Refining a minibinder against a bacterial NAD(P)-dependent oxidoreductase

The target is a bacterial NAD(P)-dependent oxidoreductase, or possibly one domain of it: MSKTVIVTGASRGIGAAIARRAGHQGWRVCVNYNGSPDKATEVASDVEQAGGEAFTFKASQGVESDLLALYDAVDEKWGAPDAVINNAGIDHEADYADTSWDDYLKVFNVNILGLMASCREAVRRMSTTRGGRGGAIVNIGSISARTGGLPGDVIYTATKGAVDSFTLGLAKEVGPQGIRVTCVRPGVIETDIFSGNEFGLEAVKELSKNNSPLQRIGQPDEVAAMAVFLASDDASFCTGMCYDVNGGR

The starting binder has 70 residues: RTSPKSRKEYLKENTDEENKEILKKLLRKRYGLSGDEDDDDPLDKFLKSADDDDDDDDFILIILAKAIFF

Folding the sequences together gives this model.
């Protein structure tokens, strides 16, 4: 049966792979983007070529009114979503002593406040105690939540730790309301970040032979496979858990 | 901007010898150096160039650290 799914941050990388894979399921995909309308249009076209339906919607996860408009647009076009995959986020790097209050606000606003607001709007529409049909929420986290990340990543890592805790707590609360809540934590994934950097890609692949049990980096579609599975009815007993997709790291 | 100083120090202090040898081999290839040991450590050269050079070496530093420690 065709599902309606919202994918945030879906114009490139892991988010684009999730949207495309949902398209192969025949799903109706809202392709959310913030800064890359042409890339988002390409992803939407790929979803339709794969057998799904799509539209693009510009929304910043750091702006609550944008998130409200995103959910209203999906309601108007297709009705309540069956799944939401929260992939949007931003990186941050600095020596901690050089960080500022504004750094905290920017990163937390997008990576956790936006995610929390997205989940709130999803629950309002999905909850069986509010007349909904149930649904699935999949949060894209990071292995850094478990490891602490690298020096310089502390603000980013803190937000990803919050995603883990939030996923667990929300799943307990809304499970009785017919809503599953899970998290996917990717490892090192070959995305457009390597574009034009042949040395960097070669180096990562060589280091992965020594440092990863699968001896390679992952592909965006390998993360998307888990995310779309968790969003599907095949994952009906999966909730309140974070799932590592990292090649054994 | 440049990579955090604490990350460069962490890479230097916490990379095991096997990964250091992989890095040195790759960096000798990047710099066009022979396979023989030189007076200059290619890893030290790379870390200095990441401060002085453009953003390419900053991207490589981030990528290498993730591959070793993630």
């Amino acid at each position: 049966m065709s599902k309606t799914v919202i994918v945030t941050g879906a114009s490139r990388g892991i988010g684009a792979a999730i949207a495309r894979r949902a398209g192969h399921q025949g799903w109706r995909v809202c392709v959310n983007y913030n800064g890359s309308p042409d890339k988002a249009t390409e992803v939407a076209s790929d979803v339709e070529q794969a057998g799904g339906e799509a539209f693009t919607f510009k929304a910043s996860q750091g702006v609550e009114s944008d998130l409200l408009a995103l959910y209203d647009a999906v309601d108007e076009k297709w009705g309540a979503p069956d799944a939401v995959i929260n992939n949007a986020g931003i990186d941050h790097e600095a020596d901690y002593a050089d960080t500022s209050w504004d750094d905290y606000l920017k990163v937390f606003n997008v990576n956790i406040l936006g995610l929390m607001a997205s989940c709130r709007e999803a629950v309002r529409r999905m909850s069986t105690t509010r007349g909904g049909r149930g649904g699935a929420i999949v949060n894209i986290g990071s292995i850094s939540a478990r490891t602490g990340g690298l020096p310089g990543d502390v603000i980013y890592t803190a937000t990803k730790g919050a995603v883990d805790s939030f996923t667990l707590g929300l799943a307990k609360e809304v499970g009785p309301q017919g809503i599953r809540v899970t998290c996917v934590r990717p490892g090192v994934i070959e995305t457009d970040i390597f574009s034009g950097n042949e040395f960097g890609l070669e180096a990562v692949k060589e280091l992965s032979k020594n440092n990863s049990p699968l001896q390679r980096i992952g592909q965006p579609d390998e993360v998307a496979a888990m995310a779309v599975f968790l969003a599907s009815d095949d994952a009906s007993f999966c909730t309140g858990m974070c799932y590592d997709v990292n090649g054994g790291r | 901007r440049t990579s955090p100083k604490s990350r460069k120090e962490y890479l230097k202090e916490n990379t095991d010898e096997e990964n250091k040898e992989i890095l040195k081999k790759l960096l000798r290839k990047r710099y066009g150096l022979s396979g023989d040991e030189d007076d200059d450590d290619p890893l030290d050269k790379f870390l200095k160039s990441a401060d002085d050079d453009d953003d390419d070496d900053d991207f490589i530093l981030i990528i290498l650290a993730k591959a070793i420690f993630f």

The site centers on a largely hydrophobic stretch of the target from Ile193 to Asn211. Nearby lie the loop carrying Leu150 and Pro151, an acidic patch of Glu93, Asp95 and Asp153, and the terminal Arg249. The binder's first helix meets the acidic patch, its second runs from Phe199 to Asn211, and its fourth sits between the hydrophobic stretch and Leu150. Throughout, residues numbered up to 70 are the binder's, and higher numbers are the target's.

All structures and binding effects here are computed, and none has been checked by experiment.

The first candidate combines Asp44 to Glu, Asp51 to Leu and Ile63 to Leu. Neither aspartate keeps contact with the target, while Ile63, in the fourth helix, rests against Phe194, Gly200 and Val204. Once these swaps are made, the predicted interaction is undermined. The variant cannot be placed reliably on the target. I suspect the altered shape at 63, the only interface position involved, but the other swaps could contribute.

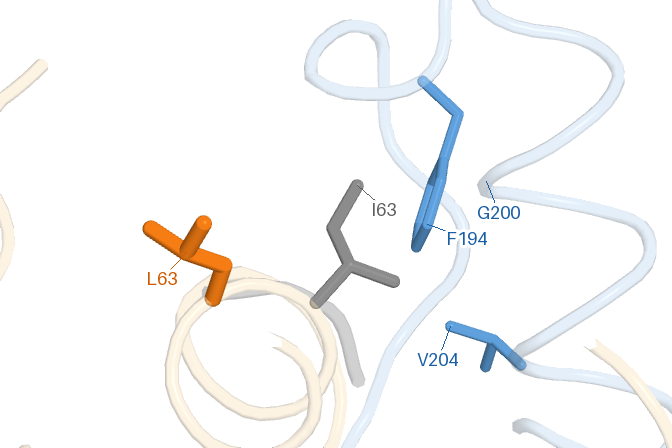
Ile63 to Leu, overlaid on the starting pose near Phe194, Gly200 and Val204, with the old side chain gray, the new one orange and target residues blue. Throughout, dashed lines are the polar contacts of just the one model drawn; only those that persist from model to model count as bonds in the text.

Next come Tyr10 to Phe and Leu27 to Val. Tyr10, in the first helix, lies against Pro151, and Leu27, in the second, against Phe199. With both in the sequence, affinity is expected to be much lower. No dependable binding geometry emerges. Each swap trims a contacting side chain, so either the missing hydroxyl or valine's shorter reach and poorer helix propensity could be responsible.

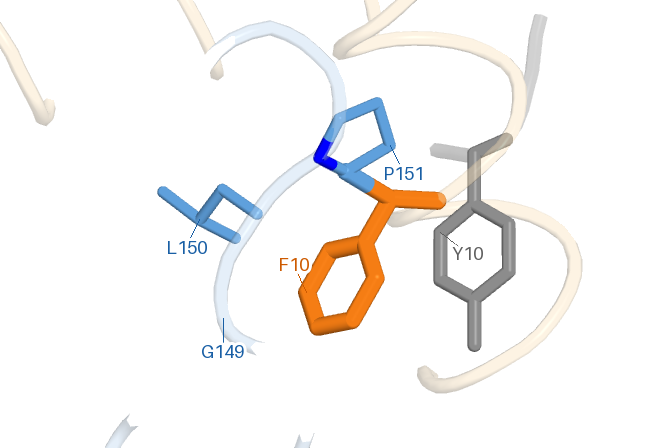
Tyr10 to Phe, beside the target's Gly149, Leu150 and Pro151.

Another candidate pairs Thr2 to Arg with Ala65 to Leu. Thr2 has no lasting partner on the target, and Ala65, in the fourth helix, touches Leu150. Introducing the pair raises predicted affinity, and this becomes the working design. Arg2 stays free and Leu65 still meets Leu150, while Ile22 eases away from Glu206, Ile62 from Glu93 and Leu64 from Leu207. Leucine may bury Leu150 more fully, though its effect is not separated from that of Arg2.

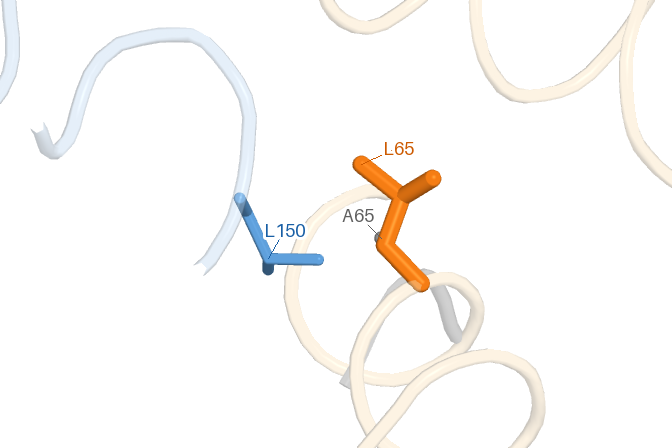
Ala65 to Leu, beside the target's Leu150.

Leu26 to Ala and Phe59 to Ile are then tried together. Leu26 reaches from the second helix to Phe199, Glu202, Ala203 and Glu206, and Phe59 from the fourth to Ile193 and Asn197. The modeled consequence is greatly weakened binding. The new contacts are uncertain, but both side chains shrink, which plausibly leaves gaps in the packing.

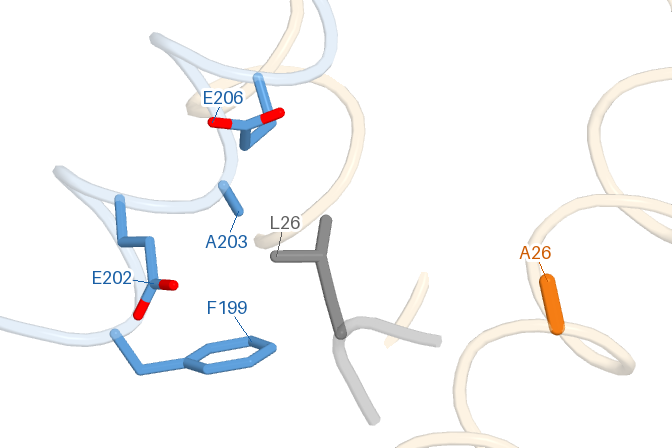
Leu26 to Ala, overlaid on the earlier pose near Phe199, Glu202, Ala203 and Glu206.

The next swaps are Ser6 to Asp and Phe69 to Tyr. Ser6, in the first helix, hydrogen-bonds to Asp95 through both backbone and side chain, while Phe69, ending the fourth, only grazes Leu150 and Arg249. What this variant does to predicted binding is reduce it. Its position on the target is unresolved. Repulsion between Asp6 and Asp95 is a reasonable guess, although the added hydroxyl at 69 may also matter.

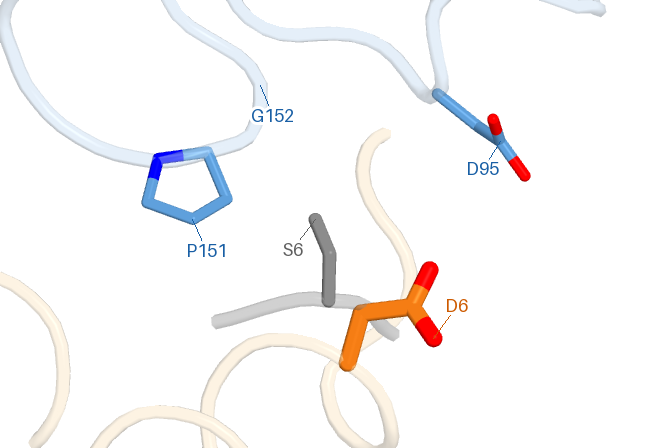
Ser6 to Asp, beside the target's Asp95, Pro151 and Gly152.

Near the binder's C terminus, Lys66 to Met accompanies Phe70 to Leu. Lys66 brushes Leu150, Val188 and Arg249. Phe70 sits against Ile143, Gly149, Leu150 and Val188, with a backbone hydrogen bond to Arg249. Set against the working design, the candidate's computed binding is better, and both swaps are kept. Met66 lightly touches the same neighbors plus Phe194, Leu70 retains only Gly149 and Leu150, and Ile63 loses Val204. These contacts do not explain the gain, though methionine may be easier than a charged lysine to bury near Arg249.

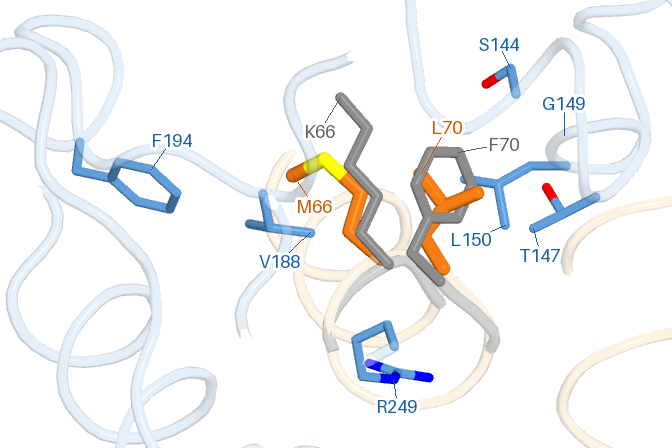
Phe70 to Leu and Lys66 to Met, among target residues including Gly149, Leu150, Val188, Phe194 and Arg249.

Arg30 to Glu and Leu64 to Ser follow. Arg30, in the second helix, leans on Phe199, and Leu64, in the fourth, skims Ala203 and Leu207. Once these swaps are made, the modeled interaction is severely undermined. No clear complex forms in the prediction. Glutamate may be repelled by nearby Glu202 and Glu206, and serine would offer little to a hydrophobic surface.

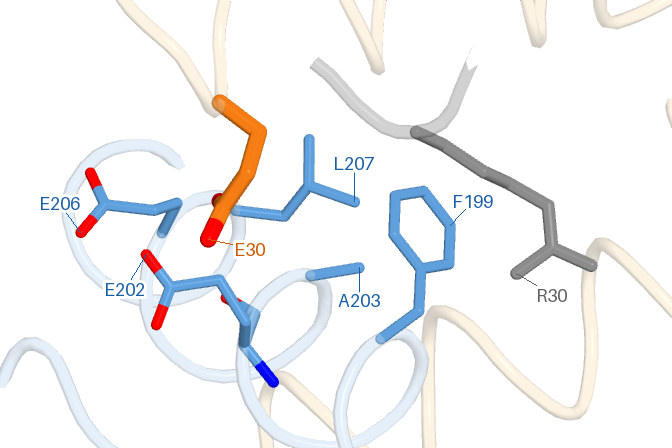
Arg30 to Glu, overlaid on the earlier pose near Phe199, Glu202 and Glu206.

In the first helix, a candidate carries Arg7 to Tyr and Tyr10 to Asn. Both original residues touch Pro151, and Arg7 also hydrogen-bonds to its backbone and forms salt bridges with Glu93 and Asp153. With these swaps in the sequence, predicted affinity is far lower. The binder's placement is uncertain. Tyrosine cannot replace those salt bridges, and asparagine offers proline no ring to lie against, so both could contribute.

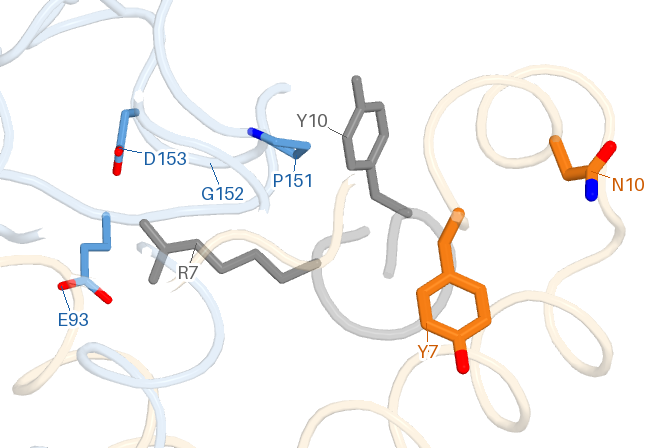
Arg7 to Tyr and Tyr10 to Asn, overlaid on the earlier pose near Glu93, Pro151 and Asp153.

Ser6 to Gly, Leu23 to His and Leu26 to Tyr arrive together. Ser6 bonds to Asp95, while along the second helix Leu23 touches Leu207 and Leu26 nestles among Phe199, Glu202, Ala203 and Glu206. Introducing all three sharply lowers computed affinity. There is no trustworthy complex to inspect. Glycine may loosen the first helix, and the polar or bulky rings may fit poorly where the leucines sit.

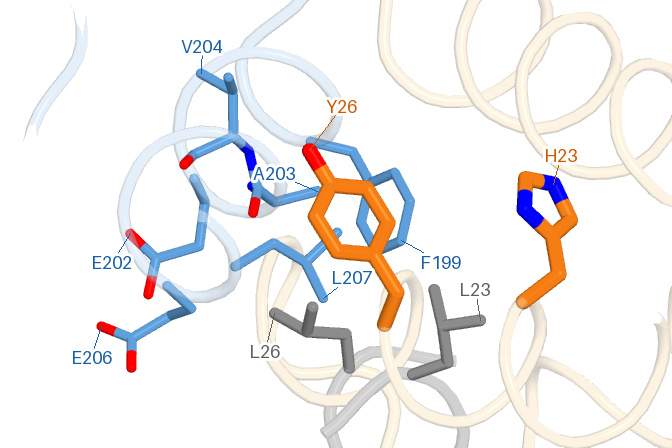
Leu26 to Tyr and Leu23 to His, overlaid on the earlier pose near Phe199, Ala203 and Leu207.

The next pairing is Arg7 to Asn with Leu70 to Met. Arg7 ties together Glu93, Asp153 and Pro151, and Leu70 covers Gly149 and Leu150. The predicted consequence is much weaker binding. The geometry is unresolved, but short, neutral asparagine probably gives up arginine's hold on the acidic patch. Methionine's share is unknown.

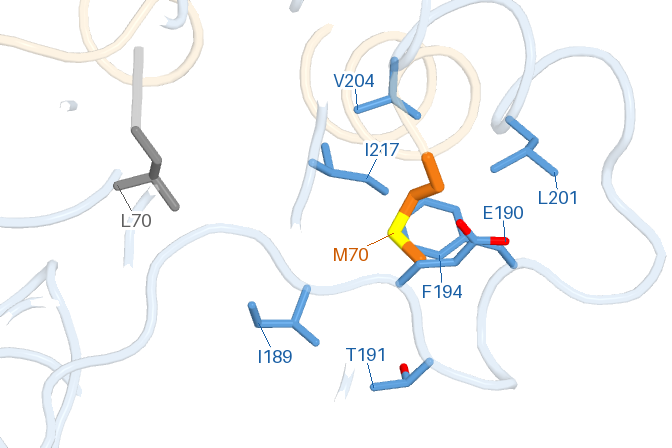
Leu70 to Met, overlaid on the earlier pose, with target residues including Ile189, Phe194 and Val204.

Then come Lys5 to Met, Ile68 to Val and Leu70 to Gln. The backbone of Lys5 bonds to Asp95, Ile68 touches Leu207 and bonds through its backbone to Arg249, and Leu70 meets Gly149 and Leu150. Relative to the working design, their effect is to reduce modeled binding. Met5 and Val68 keep the same partners, while Gln70 holds Leu150 but loses Gly149. A smaller side chain at 68 and a polar one at 70 may bury less hydrophobic surface.

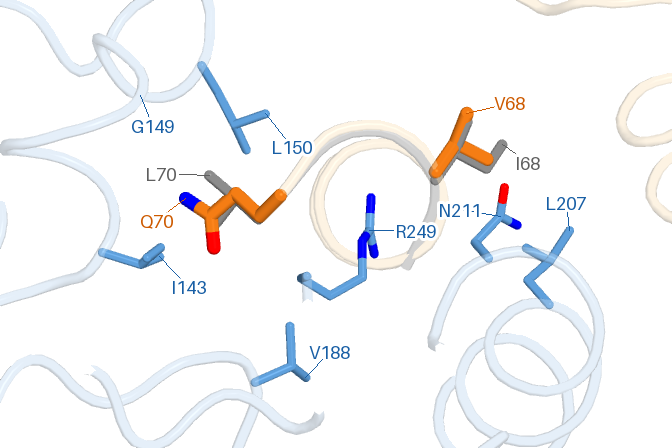
Leu70 to Gln and Ile68 to Val, with target residues including Gly149, Leu150, Leu207 and Arg249.

Within the fourth helix, Ile62 to Tyr is combined with Ile68 to Asp. Ile62 has only glancing contact with Glu93 and Leu150, whereas Ile68 engages Leu207 and Arg249. Compared with the working design, this candidate is predicted to bind far worse. It finds no convincing seat on the target. Burying a carboxylate against Leu207 seems the likeliest cost, though Tyr62 cannot be cleared.

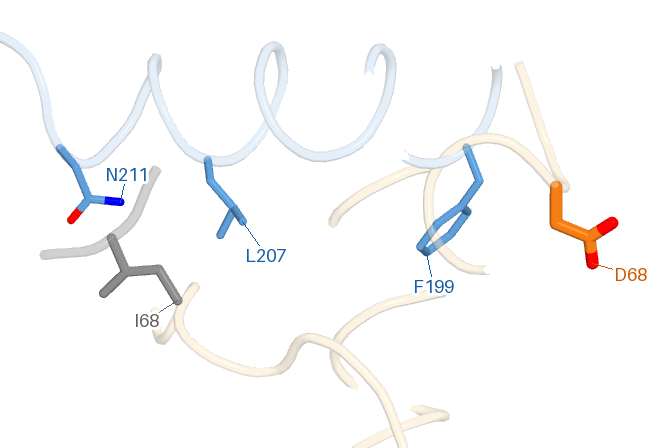
Ile68 to Asp, overlaid on the earlier pose near Phe199, Leu207 and Asn211.

In the second helix, the swaps are Ile22 to Tyr and Leu27 to Tyr. Ile22 lies across Glu206, Leu207 and Asn210, and Leu27 meets Phe199. Once both are made, the predicted interaction is badly undermined. The contacts cannot be read reliably, but the rings may be too bulky for these closely packed helices.

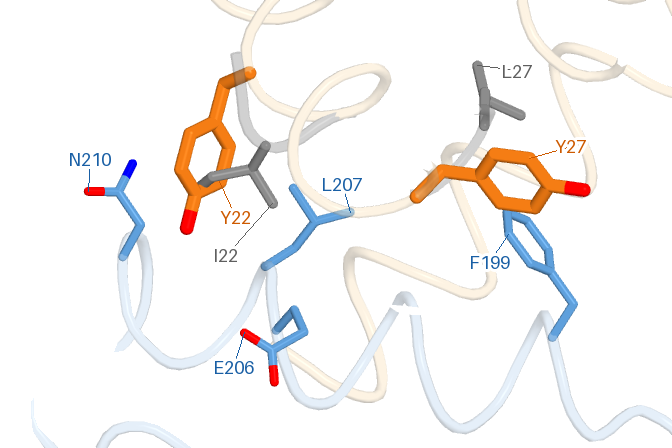
Ile22 to Tyr and Leu27 to Tyr, overlaid on the earlier pose near Phe199, Glu206, Leu207 and Asn210.

Another candidate brings Ser3 to Leu, Ile62 to Arg and Ile63 to Phe. Ser3, opening the first helix, has no persistent contact, Ile62 grazes Glu93 and Leu150, and Ile63 now touches Phe194 and Gly200. With these in the sequence, affinity is expected to be higher, and all three join the working design. Leu3 brushes Glu93, and Arg62 forms salt bridges with Asp91 and Glu93. Phe63 extends its position's reach to Ile193, Asn197 and Val204, while Phe59 releases Ile193 and Asn197 and Met66 settles against Val188. Fuller packing and complementary charge could both help. Since the Leu63 candidate fared worse, size and shape may matter there beyond hydrophobicity alone.

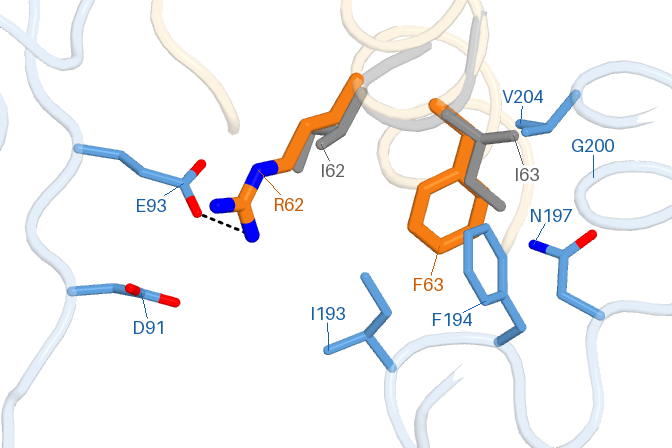
Ile63 to Phe and Ile62 to Arg, with target residues including Asp91, Glu93, Ile193, Phe194 and Val204.

Ser6 to Lys is tried with Leu64 to Ile. Ser6 still hydrogen-bonds to Asp95, and Leu64 sits loosely by Ala203 and Leu207. Introducing the pair raises predicted affinity, and both are kept. Lys6 trades the hydrogen bonds for a salt bridge with Asp95, Ile64 rests more firmly on Leu207, and Leu3 takes over from Pro4 against Glu93, Ala94 and Gly152. A preference for positive charge at 6 would fit the aspartate and glycine candidates too, though the repacking may share the credit.

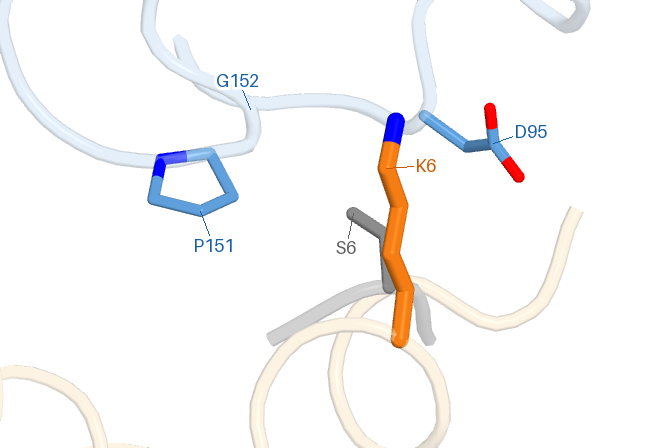
Ser6 to Lys, beside the target's Asp95, Pro151 and Gly152.

That candidate is the best of the run, with a confidently modeled interface and far better predicted binding than the start. It carries Arg2, Leu3, Lys6, Arg62, Phe63, Ile64, Leu65, Met66 and Leu70: RRLPKKRKEYLKENTDEENKEILKKLLRKRYGLSGDEDDDDPLDKFLKSADDDDDDDDFILRFILMAIFL

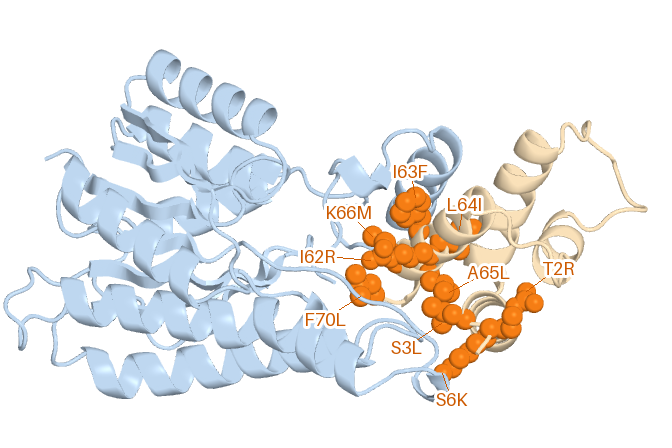
The whole final complex, with the target pale blue, the binder pale orange and side chains that differ from the start as orange spheres.

Every swap came with others, so the preferences at single positions are inferences. At the acidic patch, the predictions favor positive side chains: Lys6 for Asp95 and Arg7 for Glu93 and Asp153, with Tyr10 alongside on Pro151. Arg62 fits this pattern, although in the final model it touches Glu93 without its earlier salt bridges. Along the target's Phe199 to Leu207 surface, they favor medium aliphatic residues at 22, 23, 26 and 27, flanked by Arg30. Asn19, bonded to Asn210 and Asn211, and Lys29, paired with Glu202, persist but were never varied.

In the fourth helix and tail, the predictions favor an aromatic ring at 63 against Phe194, isoleucines at 64 and 68 against Leu207, and nonpolar side chains at 65, 66 and 70 around Leu150, with the backbones of 67 and 68 bonded to Arg249. They disfavor adding acids near the target's carboxylates, removing the charge at 7, putting polar groups against Leu207, and either shrinking the second helix's aliphatic contacts or replacing them with bulky rings.